Target, the translation initiation factor eIF-2B subunit alpha-like protein of Prostigmata: MKYSIVEVKEEIKKRGNQFRRQVISCKDKVAKLAHPFISDRSVILVNSKSTIVYKTLCEAAQSHKRFTVFVTQSSVDNSGEIMLEWLKKKGIECNLILDSAIGYYMEKVDLVLTGAEGVLENGGIINKIGTYPLALCAKAMNKPFYVLVESFKFARLYLLNQDDIPQRIKCKHSANPIVDYTPPAFITLLLTNLGSLTTAAVSDVLMQLYL

Starting design, a 72-residue minibinder: SKEEELKRLKEARKALQEFIKLMEEEGYANSKMGIELKKLDKRLEKALKNGSSKKEIMEIFEEVLRTFKKYL

Predicted structure:
Amino acid sequence: MKYSIVEVKEEIKKRGNQFRRQVISCKDKVAKLAHPFISDRSVILVNSKSTIVYKTLCEAAQSHKRFTVFVTQSSVDNSGEIMLEWLKKKGIECNLILDSAIGYYMEKVDLVLTGAEGVLENGGIINKIGTYPLALCAKAMNKPFYVLVESFKFARLYLLNQDDIPQRIKCKHSANPIVDYTPPAFITLLLTNLGSLTTAAVSDVLMQLYL
Amino acid sequence: SKEEELKRLKEARKALQEFIKLMEEEGYANSKMGIELKKLDKRLEKALKNGSSKKEIMEIFEEVLRTFKKYL
């Protein structure tokens, strides 16, 4: 045992600060990469609350683009209302929509942006419940579906369907799931701090990161 | 003193709990690192409540530090 109790505490705090700085840096890199995908006068649909999507929208606004944002409410926890407040404070034109209204609005949408809680070996994602139906609707109407995500969230997991989601992630204290799985076929690109990746490229990137 | 030593161990655990909270706020609770650190925090909680030796508790903290090295 090489560490005193005080040294352990100090090392944990140091790693906390390092993690915070790395997360901020990664999100900033993603925002810089992703904001050019937002065209002037476009209509963006955003799945609930995402810090990385928020930073990207802010970066696009700072680049003098004018666009409209539709934010899904996410009725499981109403976190879309927080995202709406963030966007309003930045002077970004935005509207809150029901989760059930995504099909109604998709015709007006030029692109869909979402975060992710995990990126899987096949390039699919796990994210807040409601992400999968959004991806389905976007594909059916030929709208680009971009996932903004830092490389810390890449995982050595392989899923074929919703039942394959590990129980520890899927449900906590309810029969209702709090996350869903979006297969890679529904994802246009993963916009990451490592660059723009096709879903097919994710397996190779995982081998380089975790060999 | 044993009381001062226990206080310092609890402070070190609190620092870990603050890191875990940061991960939860950033959406990393279900990452490999998040899951491993939560399991280690549960082991620390049990060890502290059961009056485990300083050596045993510090071995768990060493696993925490190895987990950081693995992912950070």

The site centered on a helical stretch of the target bearing I5, V8, I12, R15 and F19, against which binder helices 1 and 3 lay. The binder's first loop and helix 2 reached toward target E150, K153, R156 and I169. Nothing was assayed; all structures and effects on binding were computed predictions.

## Mutant 1: A15V, Y28G

In the A15V/Y28G variant, the predicted interaction with the target was preserved. In helix 1, valine added target K9 and K13 to alanine's contact with target I12. In the loop, glycine gave up tyrosine's hydrogen bond to target E150 and most of its packing. A gain may have offset a loss, but neither mutation was tested alone.

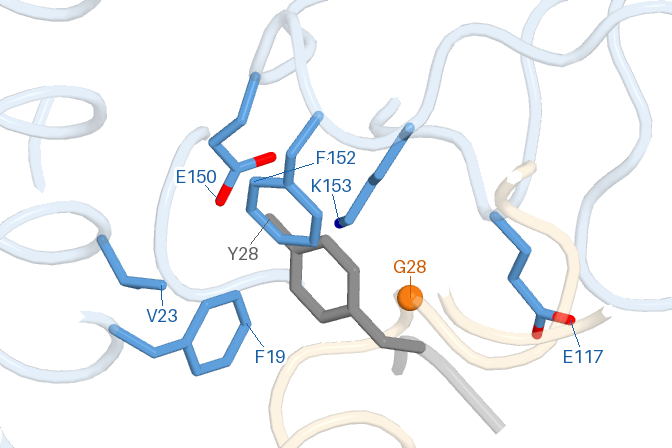
Y28G near target F19, V23, E150, F152 and K153, with the old side chain gray, the new orange and target residues blue. Dashes in these pictures mark polar contacts in a single prediction; a bond that most other predictions lack is treated as absent in the text.

## Mutant 2: R8A

R8A was flagged as possibly having no effect on predicted affinity. Alanine in helix 1 still lay against target I5, suggesting that this contact did not need arginine's length or charge.

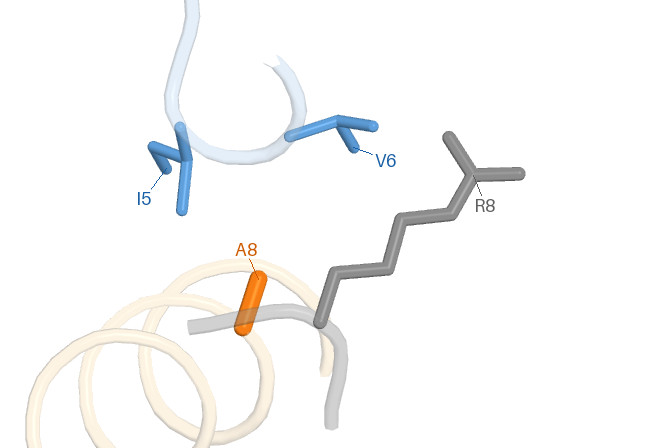
R8A beside target I5 and V6.

## Mutant 3: K10E

The computed effect of K10E was neutral for binding. Neither side chain at this helix 1 position made lasting contact with the target, which probably explains why charge reversal was tolerated.

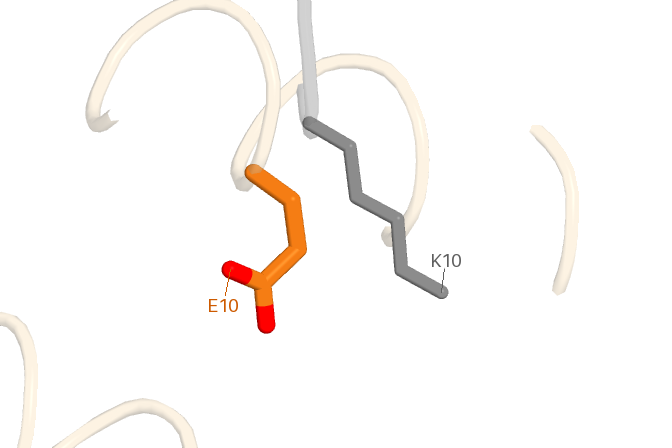
K10E, with no target residue near enough to draw.

## Mutant 4: E62L

E62L was judged neutral for predicted binding. The helix 3 glutamate had only grazed target M1 and K2; leucine settled against that methionine without evident benefit.

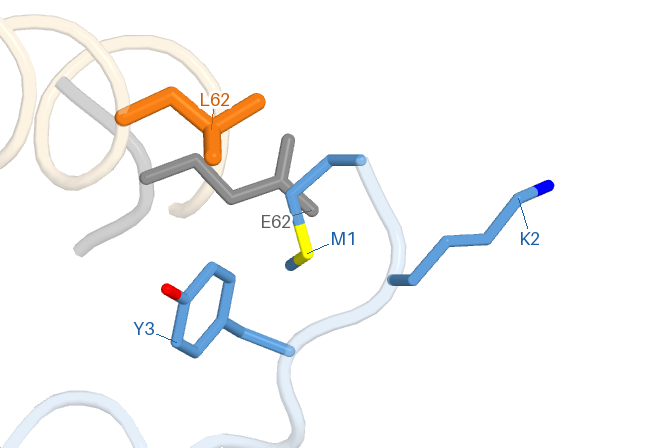
E62L beside target M1, K2 and Y3.

## Mutant 5: R8K, A15S

With R8K and A15S, the modelled interaction was maintained. The two helix 1 positions kept their respective partners, target I5 and I12, consistent with modest changes in size.

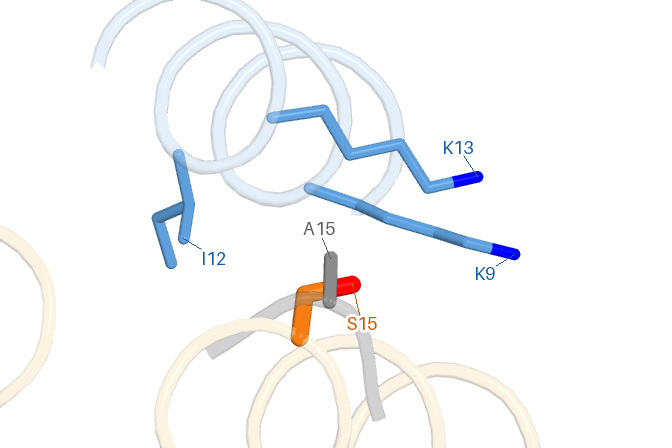
A15S near target K9, I12 and K13.

## Mutant 6: E62Q

E62Q registered as possibly leaving predicted affinity unchanged. Glutamine removed a negative charge from helix 3 but, like glutamate, only brushed the target's first few residues.

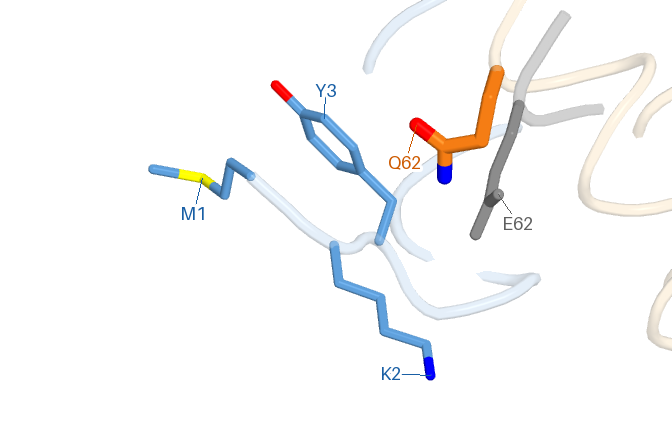
E62Q near target M1, K2 and Y3.

## Mutant 7: I35L, L72V

For I35L with L72V, the predicted effect on binding was neutral. Leucine in helix 2 made fuller contact with target R168. At the binder's C-terminus, the shorter valine retained target R15 and F19 but lost target F152, and packing replaced a backbone hydrogen bond to target Q18. The starting sequence remained the best design so far.

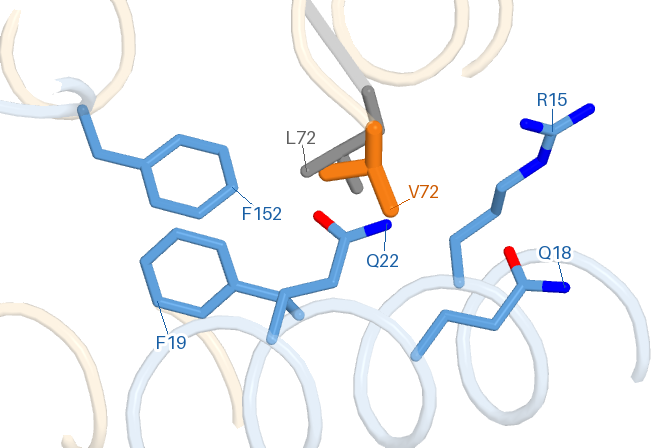
L72V among target R15, Q18, F19, Q22 and F152.

## Mutant 8: N30Y, K69D

N30Y with K69D was a winner for predicted binding, and both mutations were carried forward. Binder K69 in helix 3 had lacked a stable partner, whereas aspartate formed a salt bridge with target R15. Loop tyrosine rested on target I169, as asparagine had. Elsewhere, binder L65 gained target I12, while binder E11 lost its salt bridge to target K9. The new charge pair is a plausible contributor, although neither mutation was isolated.

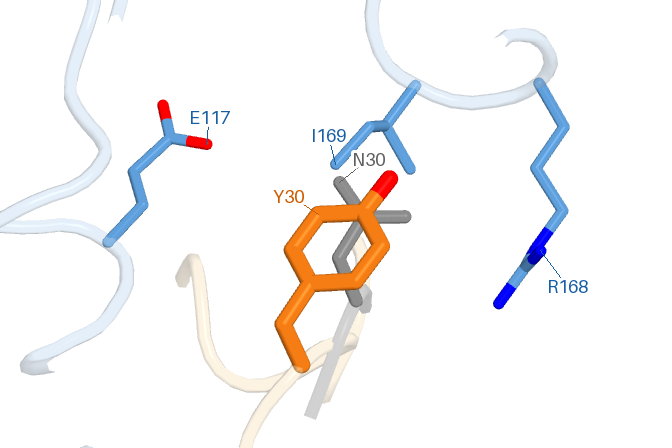
N30Y near target E117, R168 and I169.

## Mutant 9: L72N

In the L72N variant, the computed interaction matched that of the best design so far. The terminal leucine had lain against target R15, Q18, F19 and F152. Asparagine kept target Q18 and F19 and hydrogen-bonded to the backbone of target R15, perhaps compensating for lost nonpolar contact.

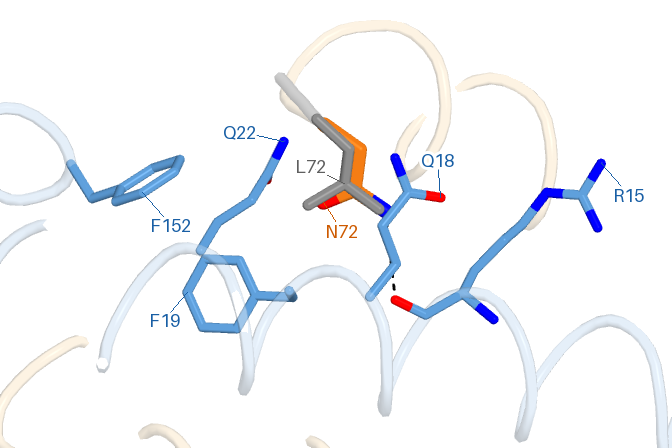
L72N among target R15, Q18, F19, Q22 and F152.

## Mutant 10: R8Q

R8Q was flagged as possibly inconsequential for predicted affinity. Glutamine in helix 1 lost target V6 but retained target I5, and binder E11 regained its salt bridge to target K9. Arginine again appeared dispensable here.

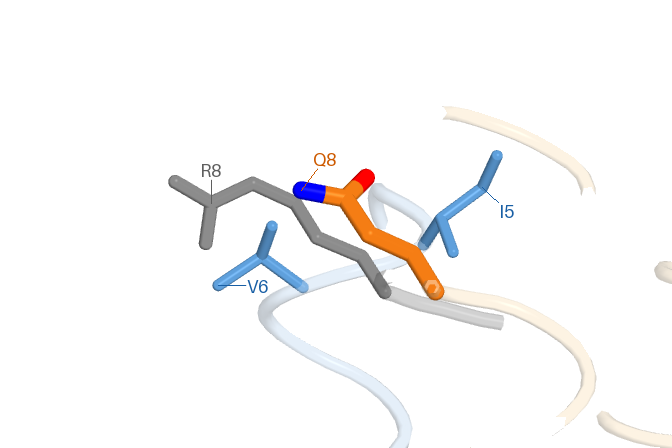
R8Q beside target I5 and V6.

## Mutant 11: E11K, E62Y

The modelled effect of E11K with E62Y was unfavorable for binding. Position 11 in helix 1 stayed at the fringe of target K9, now with a like charge. In helix 3, glutamate had contacted target M1 and hydrogen-bonded to the backbone of target K2; tyrosine shifted both interactions to target Y3. Other contacts with target M1, I5 and V6 disappeared. Either charge repulsion or this rearrangement could have been responsible.

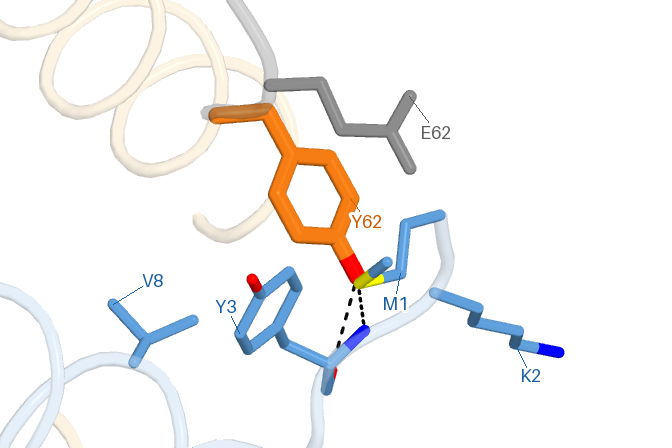
E62Y near target M1, K2, Y3 and V8.

## Mutant 12: A15L

A15L was judged a loss for predicted binding. Leucine in helix 1 pressed against target K9, I12 and K13, which alanine had only skimmed. However, binder E5, R8 and K55 lost their respective contacts with target I5, V6 and M1, so the local gain may have come at the expense of the fit nearby.

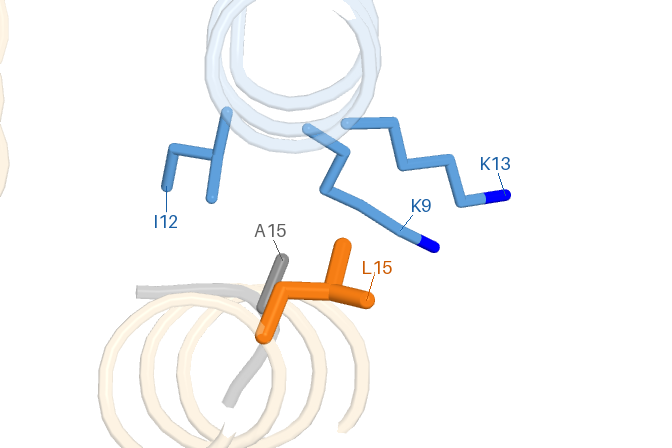
A15L beside target K9, I12 and K13.

## Mutant 13: L22Q

In the L22Q variant, the predicted interaction was strengthened, and the mutation was retained. Leucine in helix 1 had leaned on target R20, whereas glutamine hydrogen-bonded to it. An amide oxygen can accept a hydrogen bond from arginine, which probably suited this polar partner better. Binder K32 also gained contact with target A155 and R156.

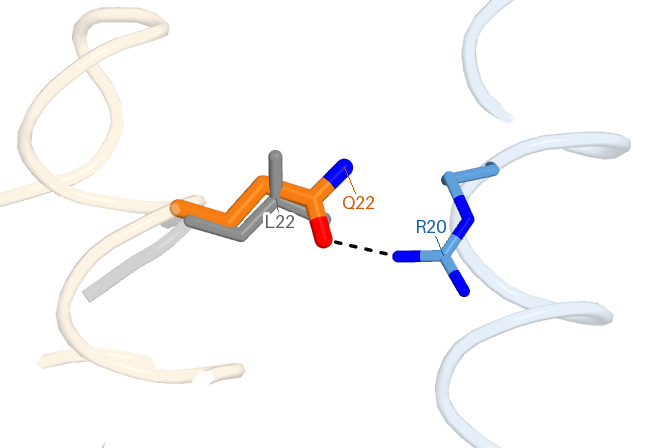
L22Q beside target R20.

## Mutant 14: K32Q

K32Q was flagged for a predicted affinity gain and joined the best design so far. Lysine in helix 2 had placed a positive charge near target R156. Glutamine kept the packing against target A155, R156 and Y210 and hydrogen-bonded to the backbone of target R156, while its own backbone bonded to that of target F154. Both relief of repulsion and the new bonds probably helped.

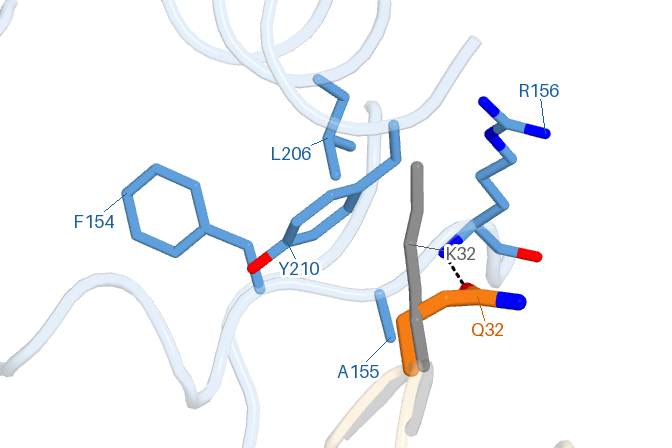
K32Q among target F154, A155, R156, L206 and Y210.

## Mutant 15: E62Q

On this newer background, the computed effect of E62Q was neutral for binding. Packing from this helix 3 position moved from target M1 to K2, and its hydrogen bond from the backbone of target K2 to that of Y3, apparently an even exchange.

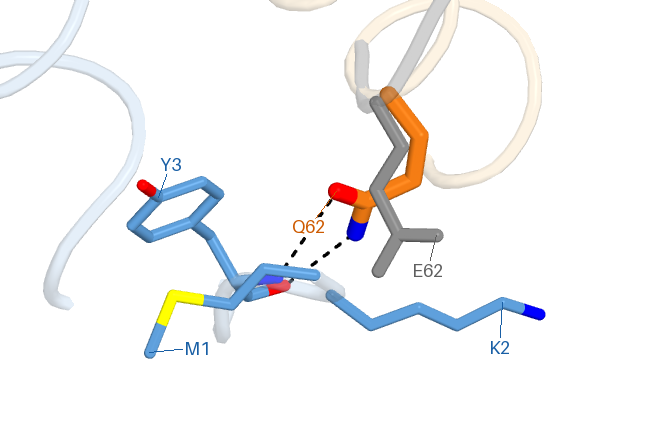
E62Q beside target M1, K2 and Y3.

## Mutant 16: A15F

A15F was rated neutral for predicted binding. Phenylalanine in helix 1 engaged target K9, I12 and K13 more fully than alanine, while binder A12 and M58 lost target V8. Bulk alone therefore cannot explain the earlier leucine result; the backgrounds differed, and the contacts do not settle the matter.

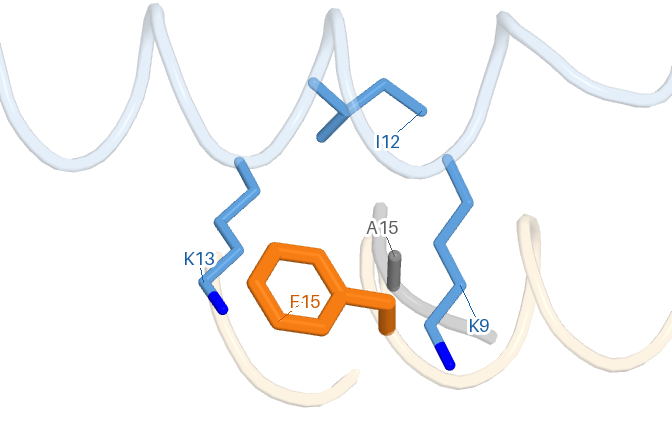
A15F beside target K9, I12 and K13.

## Mutant 17: Y30N, D69E

With Y30N and D69E, the modelled interaction was weakened. The loop tyrosine had by now nestled against target E117, I126, I165 and P166. Asparagine kept only I126 of these, adding target I169 and a hydrogen bond to target R168. In helix 3, glutamate lost the salt bridge to target R15 despite retaining the charge, and binder L65 lost target I12 and R15. Either mutation, or both, may have caused the decline.

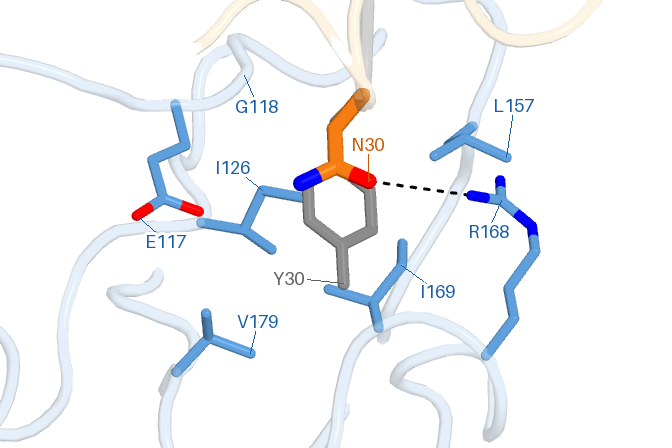
Y30N near target E117, I126, R168 and I169.

## The resulting design

The best design overall was mutant 14, which carried L22Q, N30Y, K32Q and K69D and was predicted to bind far better than the start.

Final sequence: SKEEELKRLKEARKALQEFIKQMEEEGYAYSQMGIELKKLDKRLEKALKNGSSKKEIMEIFEEVLRTFDKYL

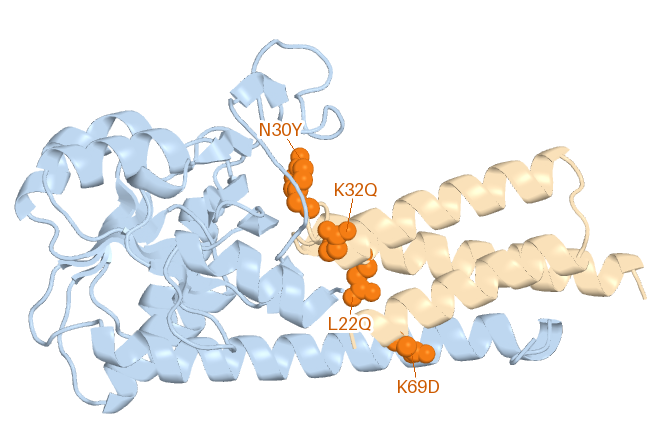
The final complex, with the target pale blue, the binder pale orange and side chains that differ from the start as orange spheres.

The predictions favored a nonpolar binder face bordered by well-matched polar groups. Binder L9, A12, M58, F61 and L65 covered target I5, V8 and I12, while binder F19, M23, Y28, M33 and L72 surrounded target F19. Most of these were never mutated, so their importance is inferred from contacts.

The clearest predicted preferences were for glutamine at binder position 22, hydrogen-bonding to target R20, and at 32, engaging the target backbone at F154 and R156. Tyrosine at 30, for loop packing, and aspartate at 69, opposite target R15, were favored as a pair. Binder positions 8, 10 and 72 tolerated substitution, as did 62 when changed alone.

The predictions argued against lysine at binder position 32, leucine at 15 or 22, and the combinations E11K/E62Y and Y30N/D69E. Extra packing at position 15 or 62 brought no predicted gain.